The target is a viral PD-(D/E)XK endonuclease-like domain-containing protein, possibly a single domain of it. Its site consists of short strands, their adjoining loops and part of a helix, and the binder is a 125-residue nanobody. All structures and effects described here come from computation rather than experiment.

Target sequence: MGLMSDPAIEAVERSLPYEYEADEVMADVAVRVAREVLKPIRELHQPGYGYKLPRTESSRPESFCKHCEVKWPCATAKLIYSAEELER

Starting nanobody sequence: DVQLVESGGGLVQPGGSLRLSCAASGRTSSIRVMGWFRQAPGKEREFVVAIGRADWIYDAVSLEGRFTISRDNAKNTVYLQINSLRPEDTAVYYCASSTNVPGGDWSDEGYYDYWGQGTLVTVSS

This is the structural model for those sequences.
């Protein structure tokens, strides 16, 4: 079983002392809070499918970050999206 | 603080082409994204295409690439080239700009804080 590269789950895991096992309800609440904190940042860094000028006959559409205006994923997206989400 | 004026609309025949212009004035250095929207009679206004400050272009997939945006920074003007015109392209075309923090959904009307008054494109049937 590989752990997902899920930033919210990883943040919860980092926040707990290594000898602690949070109960199921507390862990669920903590993950939900982490996701709500990440939500506005994820809204800012979202992919768009387009192309960059100057356009040539060889230009092809590709994903870019609409906030950073760089190829997707941007550096921030790598920190706040799961690996599965970034592969889409 | 930003004023947008569209021009170039008119009556065209199916299969034709048209180039719209959007001249920006005022605090143009604050503009992050410029986009084009259109509203056909009796329909909701819909996104066409937008261009960001770093020259990335994001367009509506449903328009099949028939709409091409370009920019002349010396004139603070963006252009919309519309090719292979169809009767369903008949609409008022609006230029919009966003001075908000870059990012967000460029296809969302709420992202844009300044709007022109529109230019009518009519494609004969």

Residues are numbered sequentially along each chain, not by an antibody scheme. In the starting model, nanobody CDR2 lies along target residues Y51 to L53 and reaches target F64 and E69, while CDR3 meets target F64, K66 and E69. Each round mutates the parent sequence, the best design so far, and is compared with it.

For the W56H/P102H variant of round 1, predicted affinity falls. In the parent, CDR2 residue W56 sits among target G50, Y51, K52, E62, F64, E69 and K71 and hydrogen-bonds to the E69 backbone, whereas CDR3 residue P102 only grazes target L44. The variant cannot be placed reliably. Loss of the large indole ring is a plausible cause, but the two mutations are not separated.

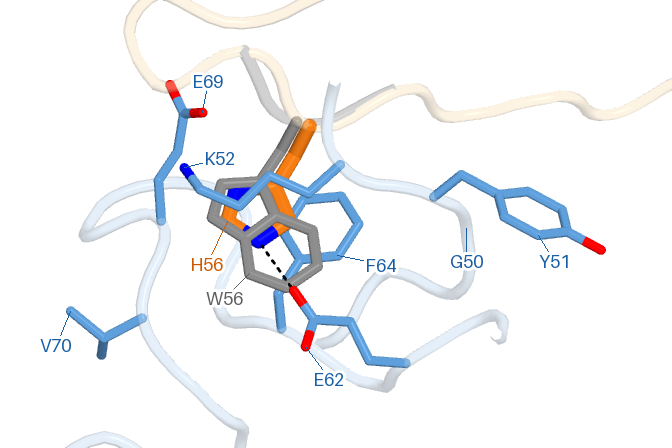
W56H with target G50, Y51, K52, F64 and E69, showing the old side chain in gray, the new in orange and target residues in blue. In every panel, a dashed line is a polar contact in that particular model; the text goes by what most predictions agree on, which may be fewer bonds.

Under A54R and I57V in round 2, predicted affinity goes up. CDR2 residue R54 keeps the alanine's contacts with target E69 and adds a hydrogen bond to the target C68 backbone, despite the like charge of target K52 nearby. Binder V57 retains the main-chain hydrogen bond to target Y51 and now rests against Y51 as well as L53. The binder G104 backbone also gains a bond to target K66. Either mutation may be responsible, and both are carried forward.

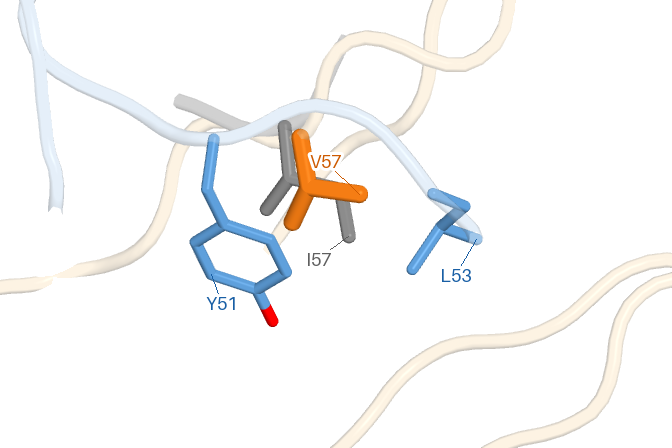
I57V beside target Y51 and L53.

The R32I change in round 3 is predicted to be neutral for binding and is not kept. This CDR1 arginine only skirts target H67 and E69, and isoleucine remains marginal to E69. With little contact to lose, the charge appears dispensable in this parent.

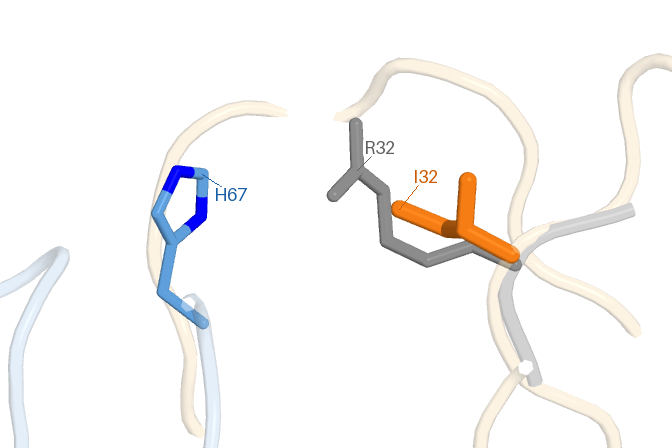
R32I near target H67.

For the W56M variant of round 4, modelled affinity falls. Methionine still reaches target F64 and E69 and meets K66, but gives up target G50 to K52, E62, V70 and K71. It also lacks the ring NH that can donate a hydrogen bond to the target backbone. New CDR3 contacts with target L44 and H67 apparently do not compensate.

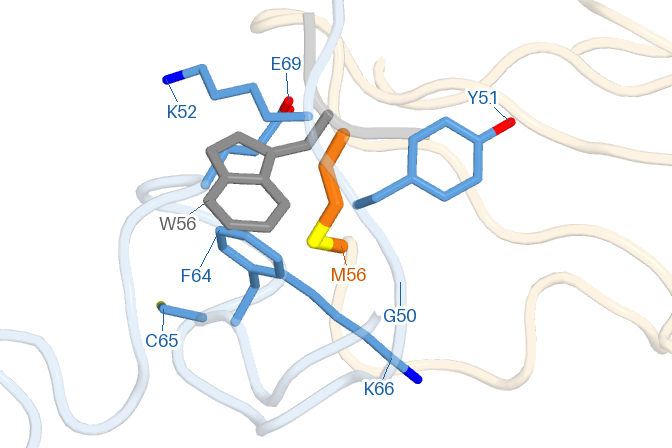
W56M among target G50, Y51, K52, F64, K66 and E69.

Under G52Y in round 5, predicted affinity drops sharply. The CDR2 glycine makes only glancing contact with target E69, and the variant has no dependable modelled arrangement. A large side chain may be hard to fit into this parent's loops, but the contacts do not establish a cause.

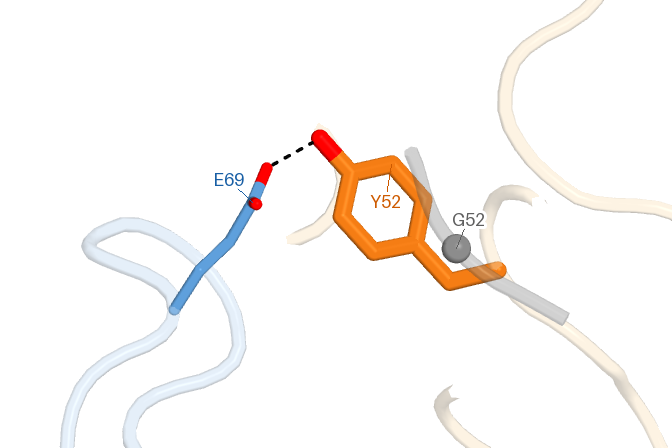
G52Y near target E69.

The combined W56Y and W106Y change in round 6 is predicted to hurt binding severely. In the parent, both tryptophans lie against target F64 and E69, one from CDR2 and one from CDR3. Tyrosine remains aromatic but offers less surface, and no reliable complex emerges. The loss fits the earlier results at binder position 56, so the share due to W106Y is unknown.

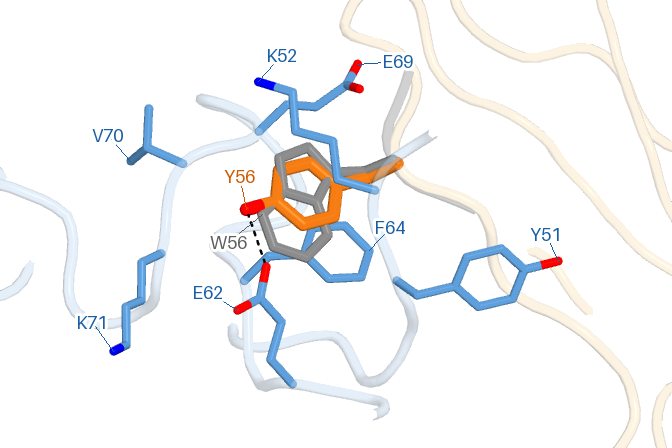
W56Y among target Y51, K52, E62, F64, E69 and K71.

For the R32K/Y58F variant of round 7, predicted affinity stays level, and the parent is retained. Binder K32 remains peripheral. In CDR2, F58 settles against target G48 and F64, where tyrosine only brushed Y49 and F64, and binder D105 gains a salt bridge to target K66. These added contacts bring no clear benefit.

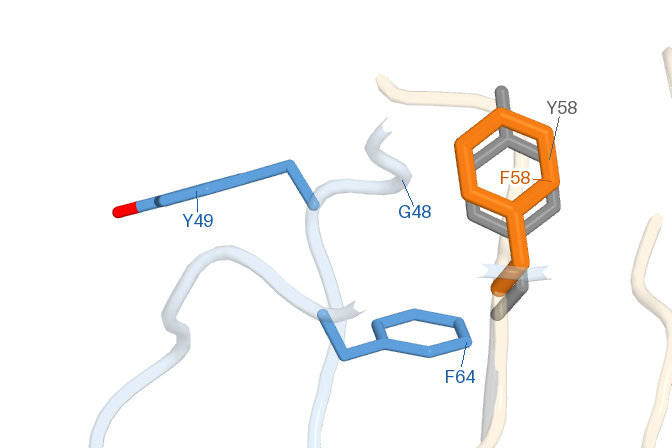
Y58F beside target G48, Y49 and F64.

Under G52K and G103Y in round 8, computed affinity goes down steeply. The two binder glycines lie at the fringes of target E69 and L44, respectively, and the variant's position is uncertain. Their small size or backbone freedom may matter more than their contacts, though neither mutation is isolated.

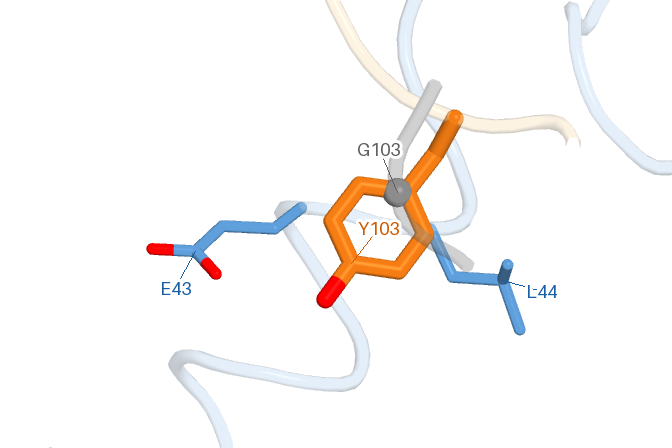
G103Y near target E43 and L44.

The V57K/D105G change in round 9 is expected to hurt binding greatly. In the parent, V57 lies against target Y51 and L53, while D105 has little contact with target K66. No trustworthy placement is found for the variant. Lysine plausibly suits the nonpolar patch poorly, although removal of the CDR3 aspartate may contribute.

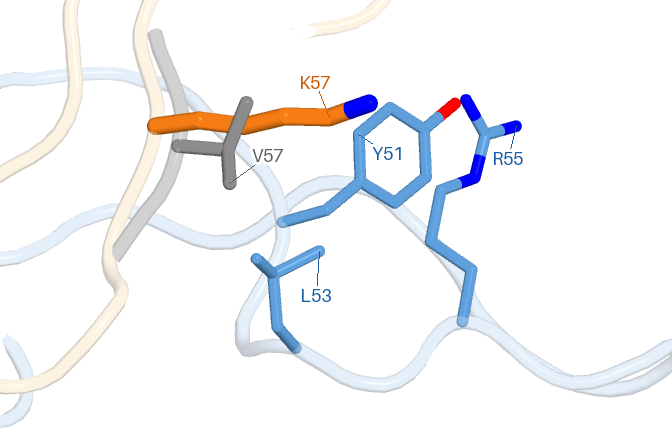
V57K beside target Y51, L53 and R55.

For the R32K/V57R variant of round 10, predicted affinity falls far below that of the parent sequence. The complex is again poorly defined. Because R32K was tolerated alongside Y58F, suspicion rests on V57R, which would put a long cationic side chain on target Y51 and L53, near the similarly charged target R55.

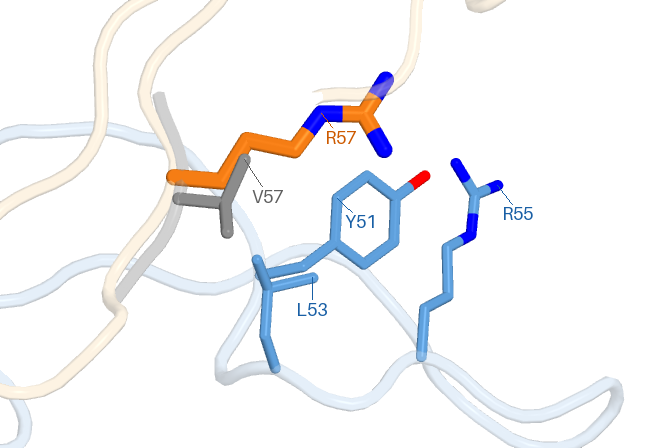
V57R beside target Y51, L53 and R55.

Under Y58V in round 11, predicted affinity goes up, and the mutation is kept. Valine sits against target F64, which the tyrosine scarcely reached. In CDR3, V101 gains contact with target L44 and P102 with target K66, although binder I51 leaves target L53. Since phenylalanine also reached F64 without a gain, the benefit may come from a smaller side chain letting the neighbouring loops settle.

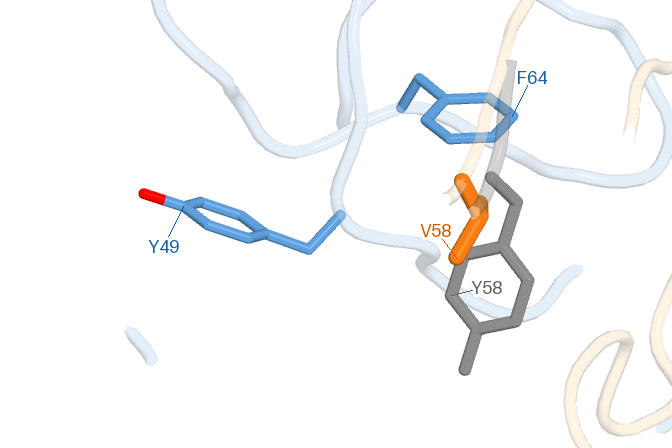
Y58V beside target Y49 and F64.

The G52Y/P102Y change in round 12 is computed to be neutral for binding and is not adopted. Binder Y52 lies against target F64, K66 and E69, while binder Y102 gives up the proline's contacts with target K66 and H67. G52Y alone was strongly unfavourable in round 5, so its effect depends on context. Either the inherited V58 or the accompanying P102Y could help accommodate it.

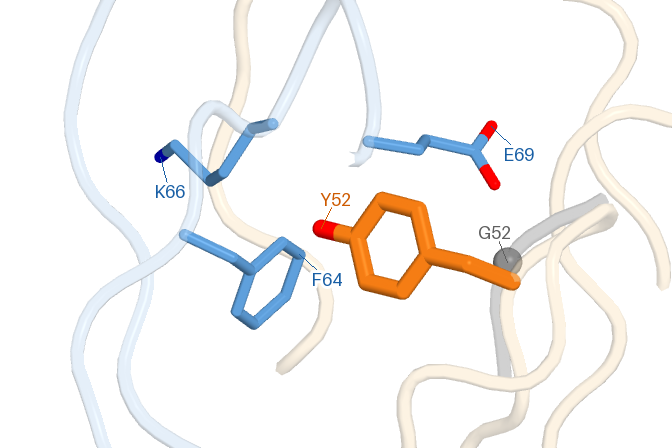
G52Y with target F64, K66 and E69.

For the D55F variant of round 13, modelled affinity stays level, leaving the parent in place. Phenylalanine loses the aspartate's close fit against target L53 but preserves the hydrogen bonds from its own backbone to target L53 and E69. This CDR2 position appears to work mainly through its main chain.

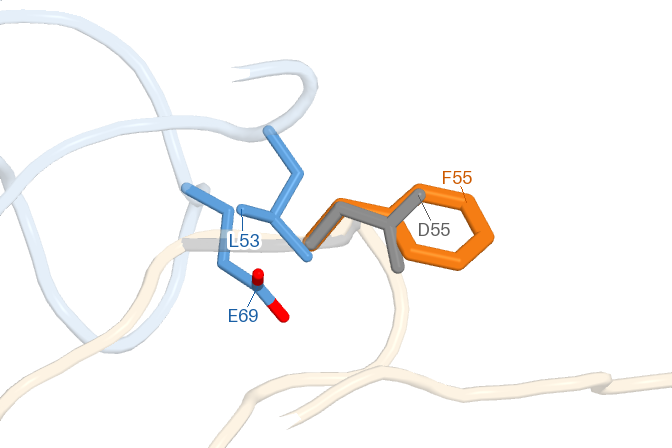
D55F with target L53 and E69.

Under W56V in round 14, predicted affinity goes down sharply. Valine still meets target K52, F64 and E69, but cannot span to G50, Y51, E62 and K71 or offer a side-chain hydrogen bond. Binder V58 and W106 also lose target F64, suggesting that W56 supports the contacts around it.

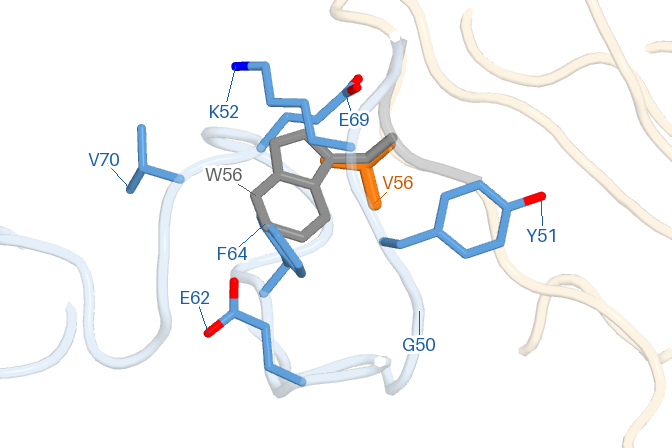
W56V among target G50, Y51, K52, E62, F64 and E69.

The P102S/G104N change in round 15 is predicted to help binding, and both CDR3 mutations enter the parent sequence. Their own contacts do not explain the gain: serine trades target K66 and H67 for a light touch on L44, and asparagine keeps the glycine's backbone bond to K66. Elsewhere, binder R32 gains a hydrogen bond to target H67, binder D105 a salt bridge to target K66, and binder W106 contact with target E69. The pair may therefore act by repositioning the loop.

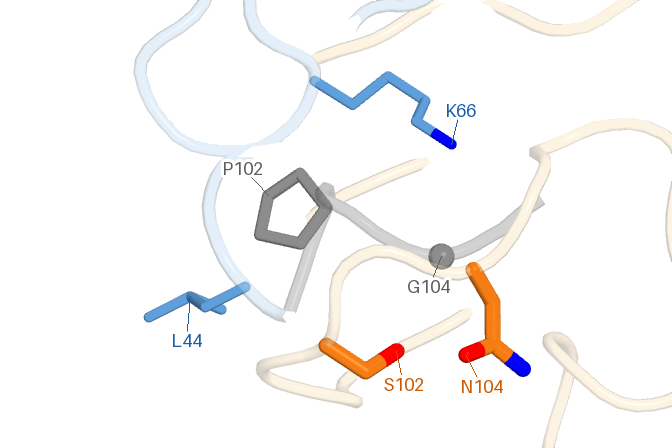
P102S and G104N near target L44 and K66, with the old binder laid onto the new pose.

For the R32E/R53Y variant of round 16, predicted affinity falls. Binder E32 loses the hydrogen bond to target H67, and the salt bridge to target K66 disappears, although binder Y53 keeps its backbone bond to target E69 and leans against that residue. Removing both arginines and adding an acid near this glutamate may be electrostatically unfavourable.

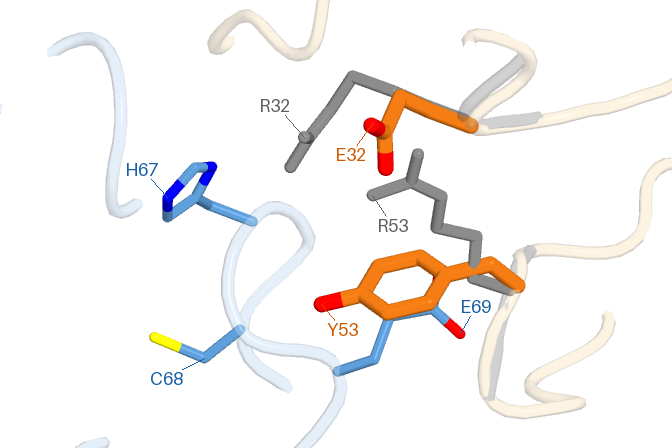
R53Y and R32E near target H67, C68 and E69.

Under V57M in round 17, computed affinity holds steady, and valine stays. Methionine preserves the main-chain bond to target Y51 and the contacts with Y51 and L53. The position seems to accept a longer side chain if it is nonpolar.

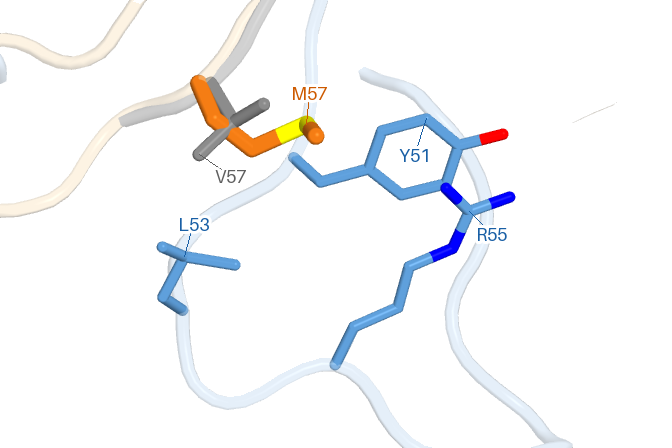
V57M beside target Y51, L53 and R55.

The R54I/S102N change in round 18 is predicted to hurt binding. Isoleucine maintains the contacts with target E69 but cannot reproduce the arginine's hydrogen bond to the target C68 backbone. Binder N102 stays at the edge of target L44, and the salt bridge to target K66 is lost. Either mutation could underlie the decline.

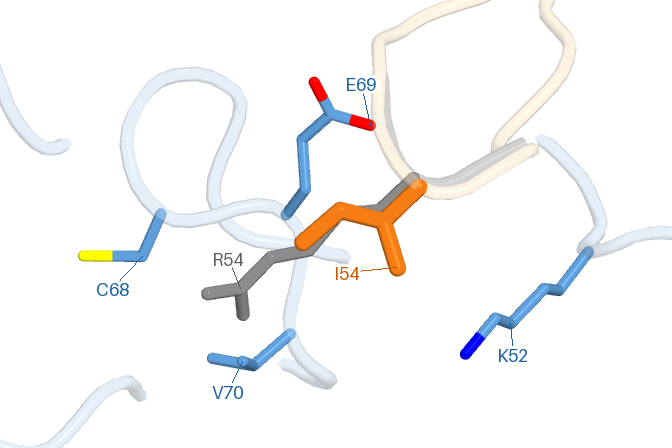
R54I with target K52, C68, E69 and V70.

For the V57I/N104G variant of round 19, which restores two starting residues, predicted affinity falls. Both positions keep their direct contacts, but target K66 loses its hydrogen bond with the binder G103 backbone and its salt bridge with binder D105. An indirect effect of N104 on CDR3 shape is plausible, although V57I cannot be excluded.

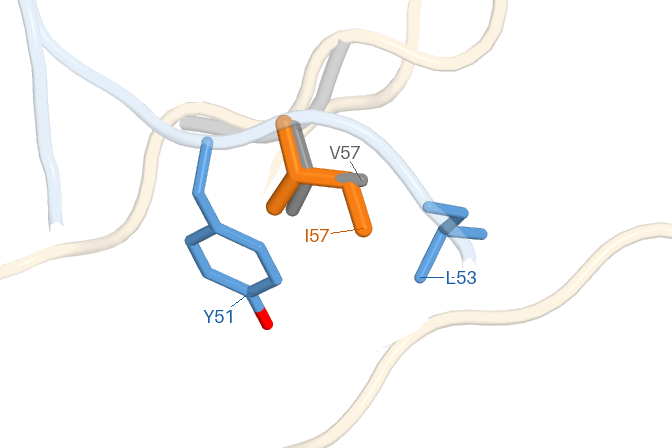
V57I beside target Y51 and L53.

The best design overall is that of round 15, carrying A54R, I57V, Y58V, P102S and G104N. It is predicted to bind far better than the starting nanobody, and its interface is modelled with moderate confidence.

Final nanobody sequence: DVQLVESGGGLVQPGGSLRLSCAASGRTSSIRVMGWFRQAPGKEREFVVAIGRRDWVVDAVSLEGRFTISRDNAKNTVYLQINSLRPEDTAVYYCASSTNVSGNDWSDEGYYDYWGQGTLVTVSS

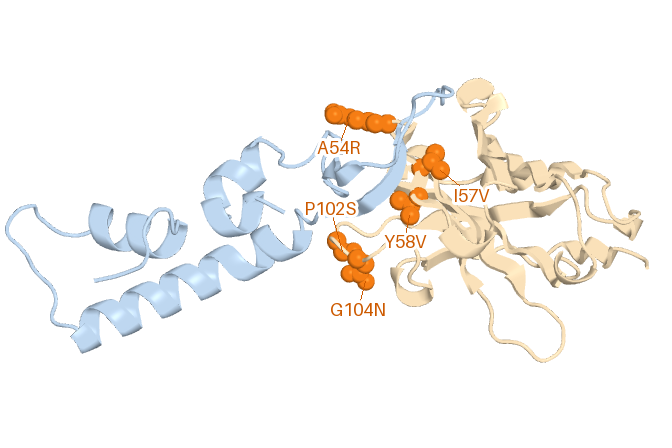
The whole final complex, with the target in pale blue, the binder in pale orange and side chains that differ from the start as orange spheres.

For this target, the predictions favour an interface centred on CDR2. Tryptophan at binder position 56 spans the target surface from G50 to F64 and E69, and every variant replacing it fares worse. Binder positions 55 and 57 pair their backbones with target L53 and Y51. The former tolerates a very different side chain, while the latter suits a nonpolar one such as valine or methionine. A compact valine is favoured at binder position 58, against target F64, and the best design has arginine at position 54, reaching the target C68 backbone.

Around this core, the models favour a CDR3 that presents W106 to target F64 and E69 and engages target K66 through backbone bonds and the acidic D105, as seen with S102 and N104 together. They argue against smaller residues at binder position 56, positive charge at 57, and exchanging the arginines at 32 and 53 together for a more acidic surface. Bulk at binder position 52 is risky, being tolerated only in one context and without a predicted gain.